Mutating a minibinder against a HEPN domain-containing protein

The target was the HEPN domain-containing protein from Planctomycetota bacterium.

Target sequence: MKKDVQKHLESAEDFLRESEYLYSGGFFRGTIGRAYYAMFHAATALLLHKGIERSSHHAIISAFGEYLAQPRVVDPKFHKYFIEAFTLRNDCDYLAPFAPEEAQARTTLQRAREFVATCRELCL

Starting minibinder sequence: QLKGLSPEELKEAKREINSAQTKALFLQYENGYNKETLKKIIKMLEKRKESAKEKFRELWQEVIDEYKPIKDNRDNPRGAFFEELDKL

Structure prediction before any mutation:
Amino acid sequence: MKKDVQKHLESAEDFLRESEYLYSGGFFRGTIGRAYYAMFHAATALLLHKGIERSSHHAIISAFGEYLAQPRVVDPKFHKYFIEAFTLRNDCDYLAPFAPEEAQARTTLQRAREFVATCRELCL
Amino acid sequence: QLKGLSPEELKEAKREINSAQTKALFLQYENGYNKETLKKIIKMLEKRKESAKEKFRELWQEVIDEYKPIKDNRDNPRGAFFEELDKL
Repeated sequence: MKKDVQKHLESAEDFLRESEYLYSGGFFRGTIGRAYYAMFHAATALLLHKGIERSSHHAIISAFGEYLAQPRVVDPKFHKYFIEAFTLRNDCDYLAPFAPEEAQARTTLQRAREFVATCRELCL
Repeated sequence: QLKGLSPEELKEAKREINSAQTKALFLQYENGYNKETLKKIIKMLEKRKESAKEKFRELWQEVIDEYKPIKDNRDNPRGAFFEELDKL
């Protein structure tokens, strides 16, 4: 495994741990933000593993869809999860006073666990 | 700074741009990444550009241009404009 791929997977795991901590403390905006960053880094790692590099959030999500979800390298549900997490993170950052519900945070975190595990498995 | 807009002006526009980016991503999810879907995305973005404030129309053109086809998707510069916008 290349060092840059491994560093992104490690960052994804770190963000998952942070998300889990924030969720347990009732900090649902933070839970969603960290869960999204976990997905972002896991997707970046898998794309890099496949020789694909992009420099923005939108470009990573789009490349994930085109090169991984559409050809069914990953289940297409993960593309949806990624887009929905991106949307919720943006709502938390730019729609004041947006206050996510516990269920939104819990769902986003659970999806991020599955997403990161899938990406890590495929980088092996 | 970007397209002659202040950081405050860029934040004003960014909510609508994020909405458009999200819709484009869902169009790709629902319809695939292909020429027909890109045409739908560009048509949607042109409509938003036409309804936007005059001072934001060049910004919306940059959003549209990030979806223009390139010879090889690996060479796609789709991140450059959005990378700067993400910093705000």

All structures and effects on binding described here came from computational prediction, and none was measured in a laboratory.

Mutant 1 carried G79->S, at a binder loop glycine that grazed target S55, S56 and A59. Following this mutation, predicted binding was essentially unaltered. The serine brushed only S55, apparently adding nothing useful. Elsewhere, binder Y29 gained contact with target I83 and binder F82 lost target H58. The starting design remained the current lead.

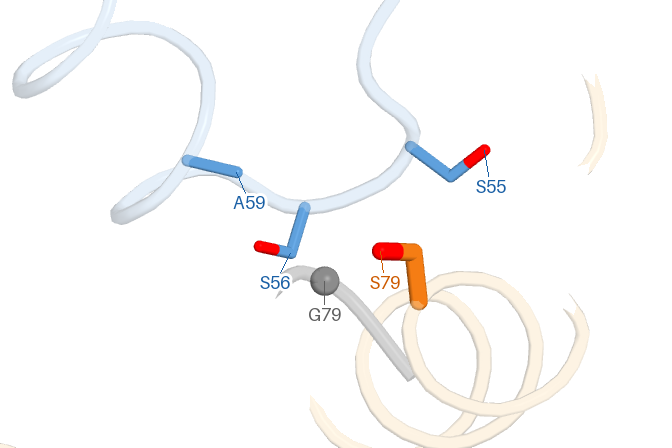
Binder G79->S near target S55, S56 and A59, with the old residue in gray, the new one in orange and target residues in blue. The close-ups each come from a single predicted structure, whose polar contacts are dashed; the description keeps to bonds found in a majority of the models.

Mutant 2 carried D86->Q in binder helix 4, where the aspartate lay against target H57 and hydrogen bonded to its backbone. The mutation was expected to weaken binding and was dropped. Glutamine made no lasting contact, and binder F82 lost target H58. A short carboxylate can accept a hydrogen bond from a backbone amide, and the longer, neutral glutamine probably fitted that geometry poorly.

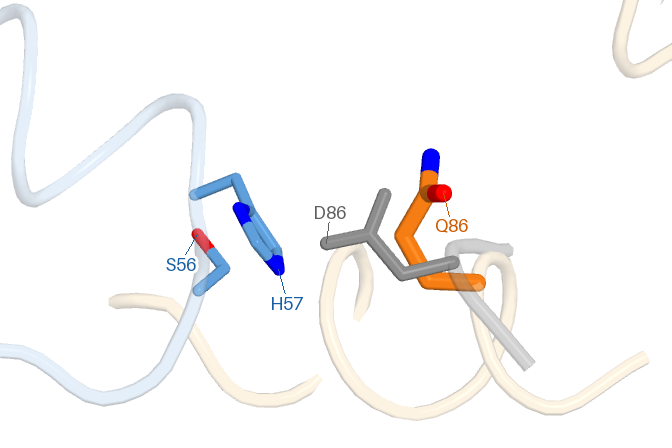
Binder D86->Q beside target S56 and H57.

Mutant 3 combined N18->W and Y29->I in helix 1 with G32->S in the following loop. Binder N18 had grazed target N90 and Y94, Y29 had rested on target H79 and K80, and G32 had skimmed target Q70. For this combination, predicted binding suffered badly, and it was discarded. The binder could not be placed reliably, leaving no contacts to interpret. Loss of the flat ring at position 29 was one possible cause, but the mutations could not be separated.

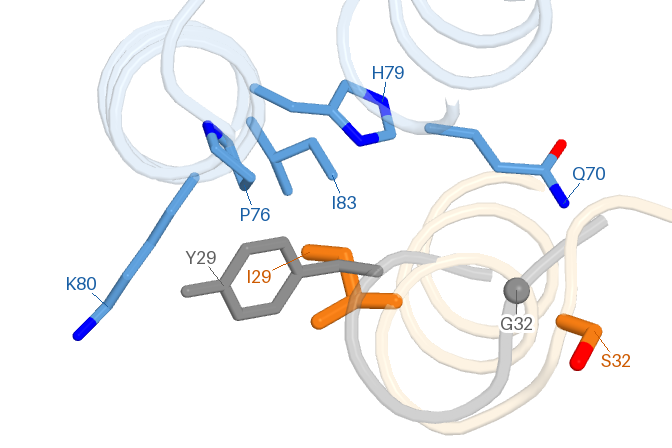
Binder Y29->I and G32->S with target Q70, P76, H79, K80 and I83.

Mutant 4 made two changes to the binder: R15->L in helix 1, where arginine lay on target L95, and R78->A, at a loop residue lightly touching target S56 and A59. The computed outcome was a decline in binding, so neither was kept. L15 settled on target Y94, A78 had no stable partner, and binder F82 lost target H58. The reach or charge of either arginine may have mattered.

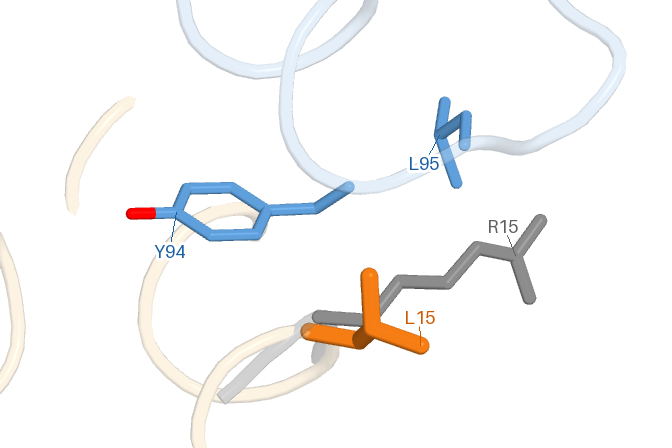
Binder R15->L beside target Y94 and L95.

Mutant 5 carried L25->A, Y29->D and L88->F. In binder helix 1, L25 sat among target H58, I61, S62, I83 and F86, and Y29 lay on target H79 and K80. The terminal L88 grazed target Y94. Following these mutations, predicted binding was reduced, and the current lead stood. No dependable arrangement of the complex emerged. Shrinking the leucine could have left a largely hydrophobic pocket unfilled, and aspartate offered little of tyrosine's packing surface, though no single cause was isolated.

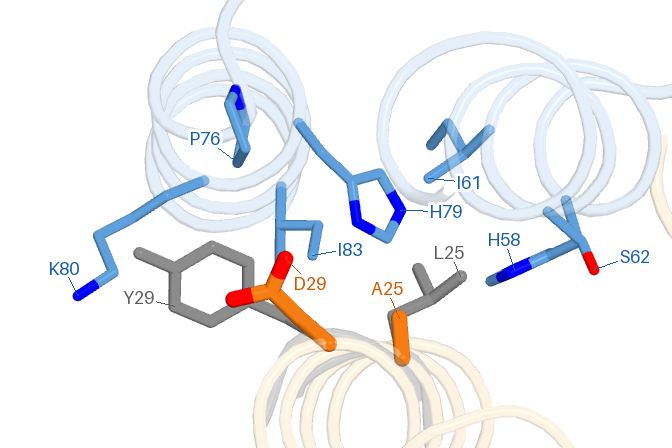
Binder L25->A and Y29->D with target H58, I61, S62, H79, K80 and I83.

Mutant 6 carried S51->K in binder helix 2, at a serine with no regular target contact. The mutation was expected to leave binding about as it was. Lysine found no partner either, which suggested that the position lay outside the interface. It was not carried forward.

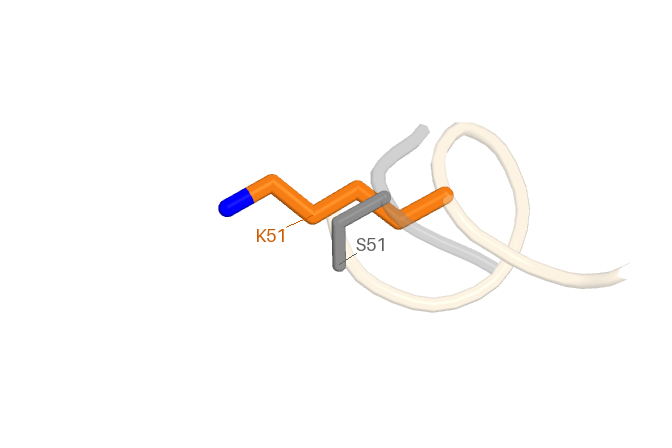
Binder S51->K, with no target residue near enough to draw.

Mutant 7 combined L25->K, at the binder leucine in the pocket around target I61, I83 and F86, with the loop mutations R74->Q and R78->L. R74 had no stable contact, and R78 grazed target S56 and A59. Here modelled binding suffered severely, and the set was rejected. The binder's placement became uncertain. The cost of burying a charged lysine among hydrophobic residues seemed the likeliest cause, although the loop mutations may have contributed.

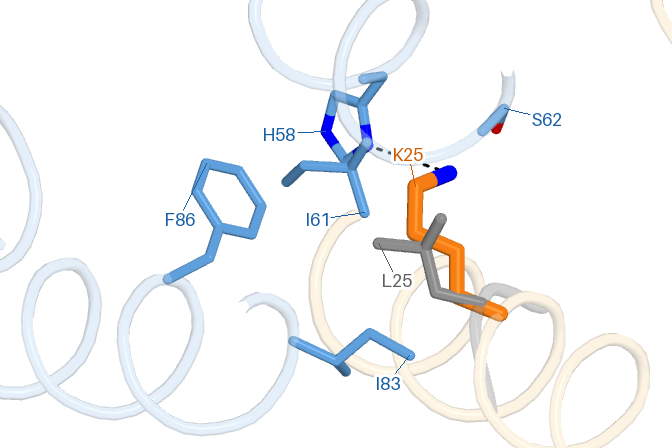
Binder L25->K with target H58, I61, S62, I83 and F86.

Mutant 8 made one change to binder helix 4: F82->L, at a ring that leaned on target H58. The predicted outcome was no appreciable change in binding, and F82 was retained. Leucine did not hold the contact, and binder F26 lost target E84, while binder Y29 and D75 picked up target I83 and R54, respectively. The ring's contact seemed dispensable, or else was offset by these gains.

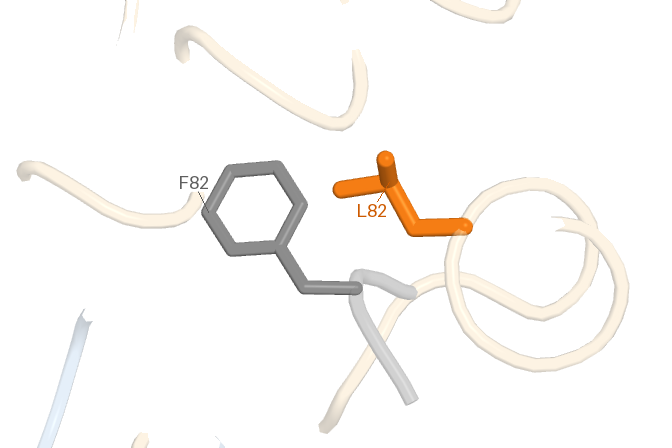
Binder F82->L, with the old binder overlaid on the new pose and no target residue close enough to show.

Mutant 9 paired P77->V, at a binder loop residue without a steady partner, with E83->T in helix 4, where glutamate hydrogen bonded to target S55. Following these mutations, predicted binding was enhanced, and this became the current lead. T83 hydrogen bonded to both the side chain and the backbone of S55, while V77 made no lasting contact. Binder R15 also gained target Y94, and binder Y29 gained target I83. The short hydroxyl side chain may have let the target loop sit closer, but removing the proline could also have helped.

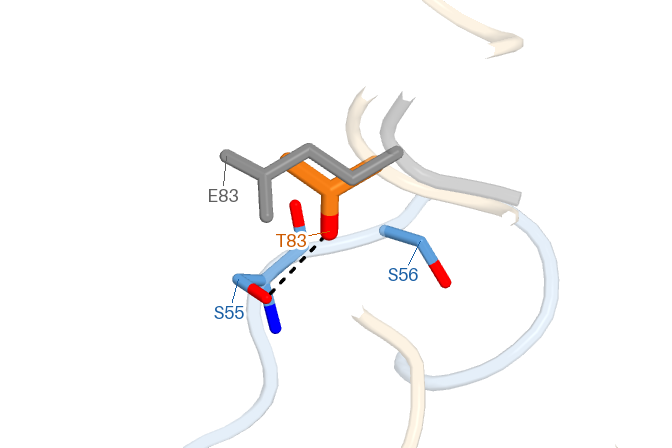
Binder E83->T beside target S55 and S56.

Mutant 10 carried K11->E in helix 1 and F82->R in helix 4. In the current lead, K11 lay against target Y94 and F82 against target H58. The pair was expected to weaken binding greatly and was dropped. No reliable binding geometry was found. Glutamate might have been repelled by nearby target D93, or arginine might have been poorly accommodated beside H58. Merely losing the F82 contact was a less likely cause, since leucine had been tolerated.

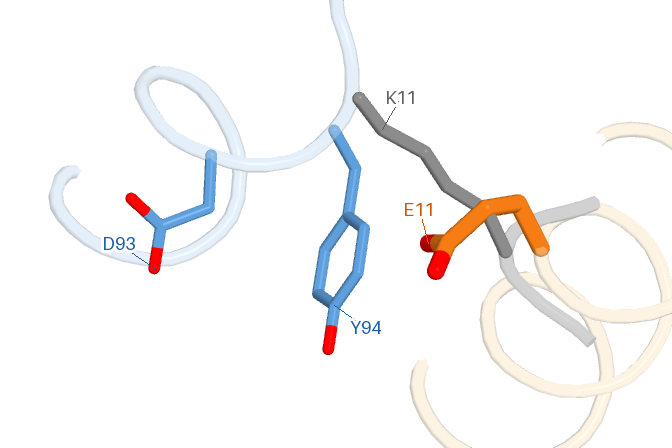
Binder K11->E near target D93 and Y94.

Mutant 11 carried L25->K alone, at the binder leucine enclosed by target H58, I61, S62, I83 and F86. With this mutation, predicted binding suffered heavily, and leucine stayed. The complex had no trustworthy arrangement. Lysine was thus sufficient for a loss like that of mutant 7, supporting the inference that this pocket needed a nonpolar side chain.

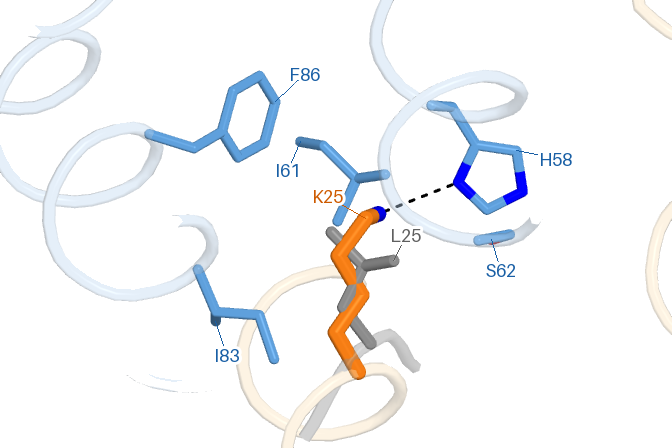
Binder L25->K among target H58, I61, S62, I83 and F86.

Mutant 12 made three changes to the binder: Y29->R, F82->L and L88->Q. Y29 had covered target H79, K80 and I83, F82 had met target H58, and L88 had brushed target Y94. The computed outcome was a steep decline in binding, and none was kept. The binder could not be positioned with confidence. Because F82->L had been neutral earlier and L88 was peripheral, the likeliest explanation was the exchange of an aromatic ring for a positive charge beside target K80.

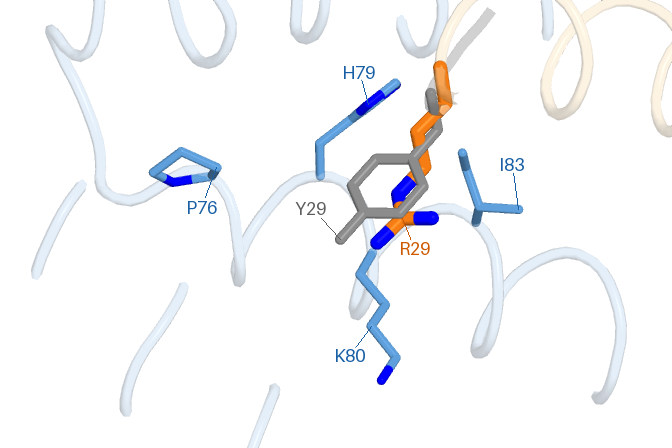
Binder Y29->R with target P76, H79, K80 and I83.

Mutant 13 carried D86->H, at the binder aspartate that hydrogen bonded to the backbone of target H57. Following this mutation, predicted binding was sharply reduced, and the current lead stood. There was no reliable complex to inspect. Taken with the glutamine result, this suggested that the site depended on aspartate's small size, its negative charge or both.

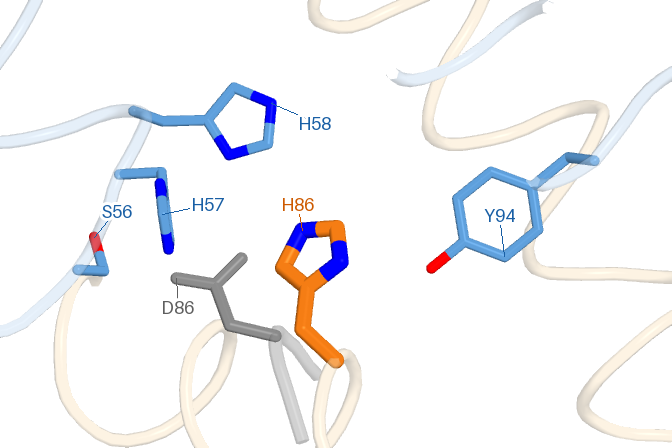
Binder D86->H with target S56, H57, H58 and Y94.

Mutant 14 combined F26->E in helix 1 with Y33->L in the next loop. Binder F26 lay on target I83 and E84. Binder Y33 spread over target S62, G65, E66 and H79, hydrogen bonding to H79, to the S62 backbone and, through its own backbone, to target Q70. The pair was expected to leave binding roughly as it was, and was not adopted. E26 only grazed I83, and L33 kept just the E66 and Q70 contacts. The binder shifted, giving up some contacts at its positions 29, 82 and 83, while its Q28 gained packing against target S62 and H79 and a hydrogen bond to the S62 backbone. Those gains may have compensated.

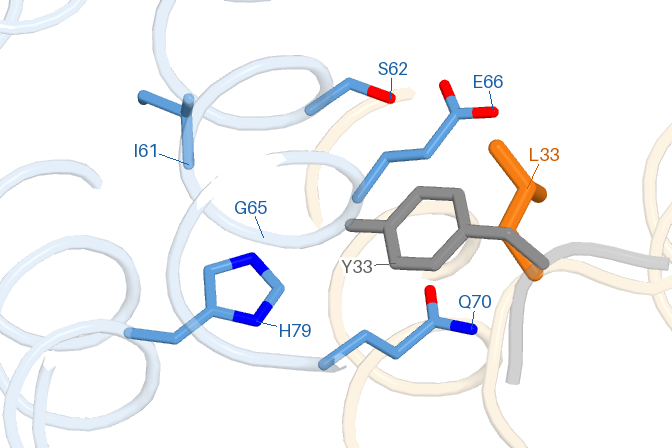
Binder Y33->L with target I61, S62, G65, E66, Q70 and H79.

Mutant 15 carried R15->H and Y29->F in binder helix 1. R15 lay across target Y94 and L95 and hydrogen bonded to the Y94 backbone, while Y29 touched target H79, K80 and I83. For this pair, modelled binding was largely unaffected, and the current lead was unchanged. H15 kept both packing partners without the hydrogen bond, and F29 kept H79 and K80. At position 29, the ring appeared to matter more than the hydroxyl.

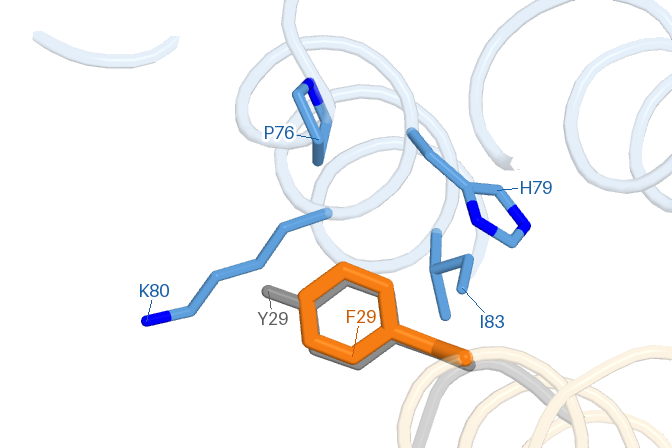
Binder Y29->F beside target P76, H79, K80 and I83.

Mutant 16 made two changes to the binder: K14->R, at a helix 1 lysine resting on target Y94, and G32->A, at the loop glycine skimming target Q70. The predicted outcome was a decline in binding, and both were dropped. R14 only brushed Y94, and A32 had no stable contact. The binder moved, so that its Y33 lost target S62 and its F82 lost target H58, although its Q28 gained contacts. A similar shift had been tolerated in mutant 14, so poorer packing on Y94 or the loss of glycine's backbone freedom seemed more likely causes.

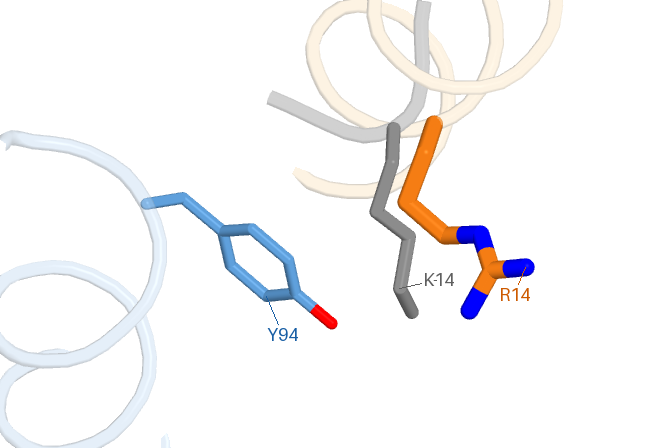
Binder K14->R beside target Y94.

Mutant 17 carried N18->Y in binder helix 1, where asparagine lay against target N90. Following this mutation, predicted binding was greatly enhanced, and this became the current lead. Y18 packed against both target N90 and Y94, and binder K14 gained a hydrogen bond to Y94. The ring probably filled space that asparagine could not reach. Size alone might not have sufficed, since tryptophan here had been part of the unfavorable mutant 3, though its own effect was unknown.

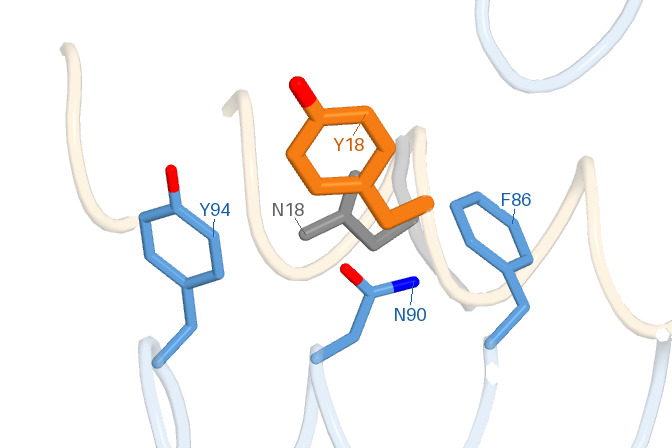
Binder N18->Y with target F86, N90 and Y94.

Mutant 18 paired F26->Q, at the binder ring on target I83 and E84, with D86->E, at the aspartate bonded to the target H57 backbone. The pair was expected to weaken binding and was rejected. Q26 only grazed I83, E86 had no lasting contact, and binder T83 lost its packing on target S55. Since mutant 14 had tolerated losing F26, D86->E was the stronger suspect. Glutamate kept the charge but was probably too long.

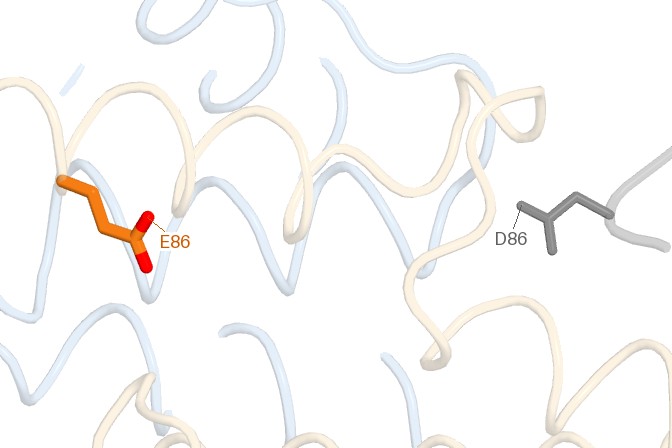
Binder D86->E, with the old binder superimposed on the new pose and no target residue near enough to draw.

Mutant 19 combined T22->S in helix 1 with the loop mutations R74->K and G79->D. Binder T22 rested on target T87, while R74 and G79 had no steady partners. With this set, predicted binding improved, and it became the current lead. S22 stayed on T87 and added a hydrogen bond to it, while K74 remained unengaged. D79 lay against target S56 and hydrogen bonded to its side chain and to the backbone of target S55 and S56. Binder Q21 also reached target F86, and binder V77 reached target R54. The carboxylate plausibly gripped this loop as the serine of mutant 1 had not, but its contribution could not be separated from the others.

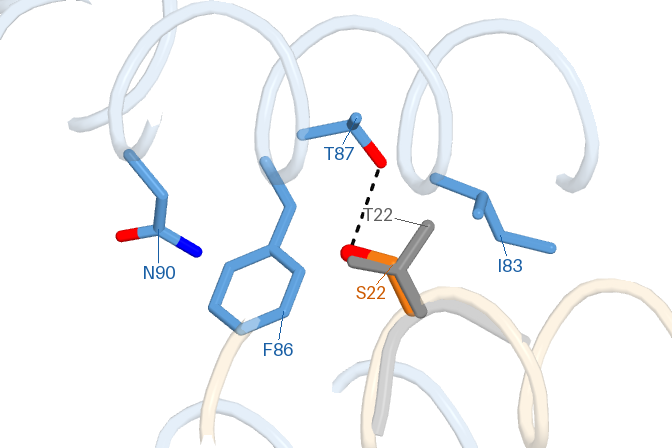
Binder T22->S with target I83, F86, T87 and N90.

Mutant 19 was the best design overall, carrying N18->Y, T22->S, R74->K, P77->V, G79->D and E83->T. It was predicted to bind far better than the starting design, and its interface was modelled with confidence.

Final sequence: QLKGLSPEELKEAKREIYSAQSKALFLQYENGYNKETLKKIIKMLEKRKESAKEKFRELWQEVIDEYKPIKDNKDNVRDAFFTELDKL

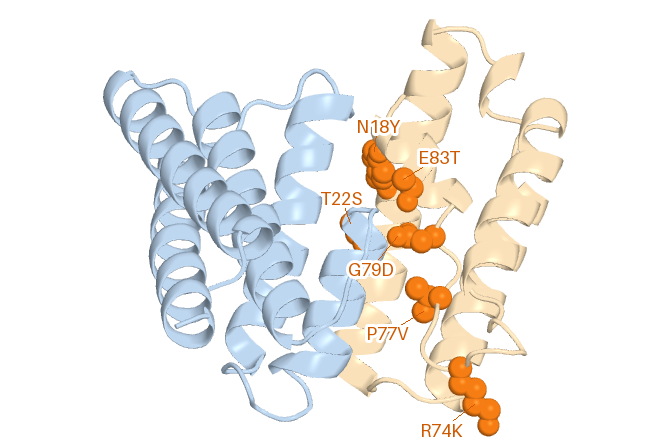
The whole final complex, with the target in pale blue, the binder in pale orange and side chains that differ from the start as orange spheres.

Along binder helix 1, the predictions favored nonpolar and aromatic packing. That meant leucine at 25 in the pocket formed by target H58, I61, S62, I83 and F86, and tyrosine or phenylalanine at 29 against target H79 and K80. Tyrosine at 18, spanning target N90 and Y94, gave the clearest gain from a single mutation, with binder lysines 11 and 14 also lying against Y94.

Opposite target S55 to H57, the predictions favored short polar side chains able to bond to the backbone. Aspartate at binder position 86 had the strongest support. Aspartate at 79 and threonine at 83 were favored only within combinations, as was serine at 22 opposite target T87. Binder positions 26, 33, 51 and 82 tolerated some substitution without a predicted gain.

The predictions argued most directly against lysine at binder position 25 and longer or bulkier residues at 86. Less certainly, because the mutations came in groups, they also disfavored alanine at 25, nonaromatic residues at 29, glutamate at 11, arginine at 14 or 82, and replacing binder G32 or R78.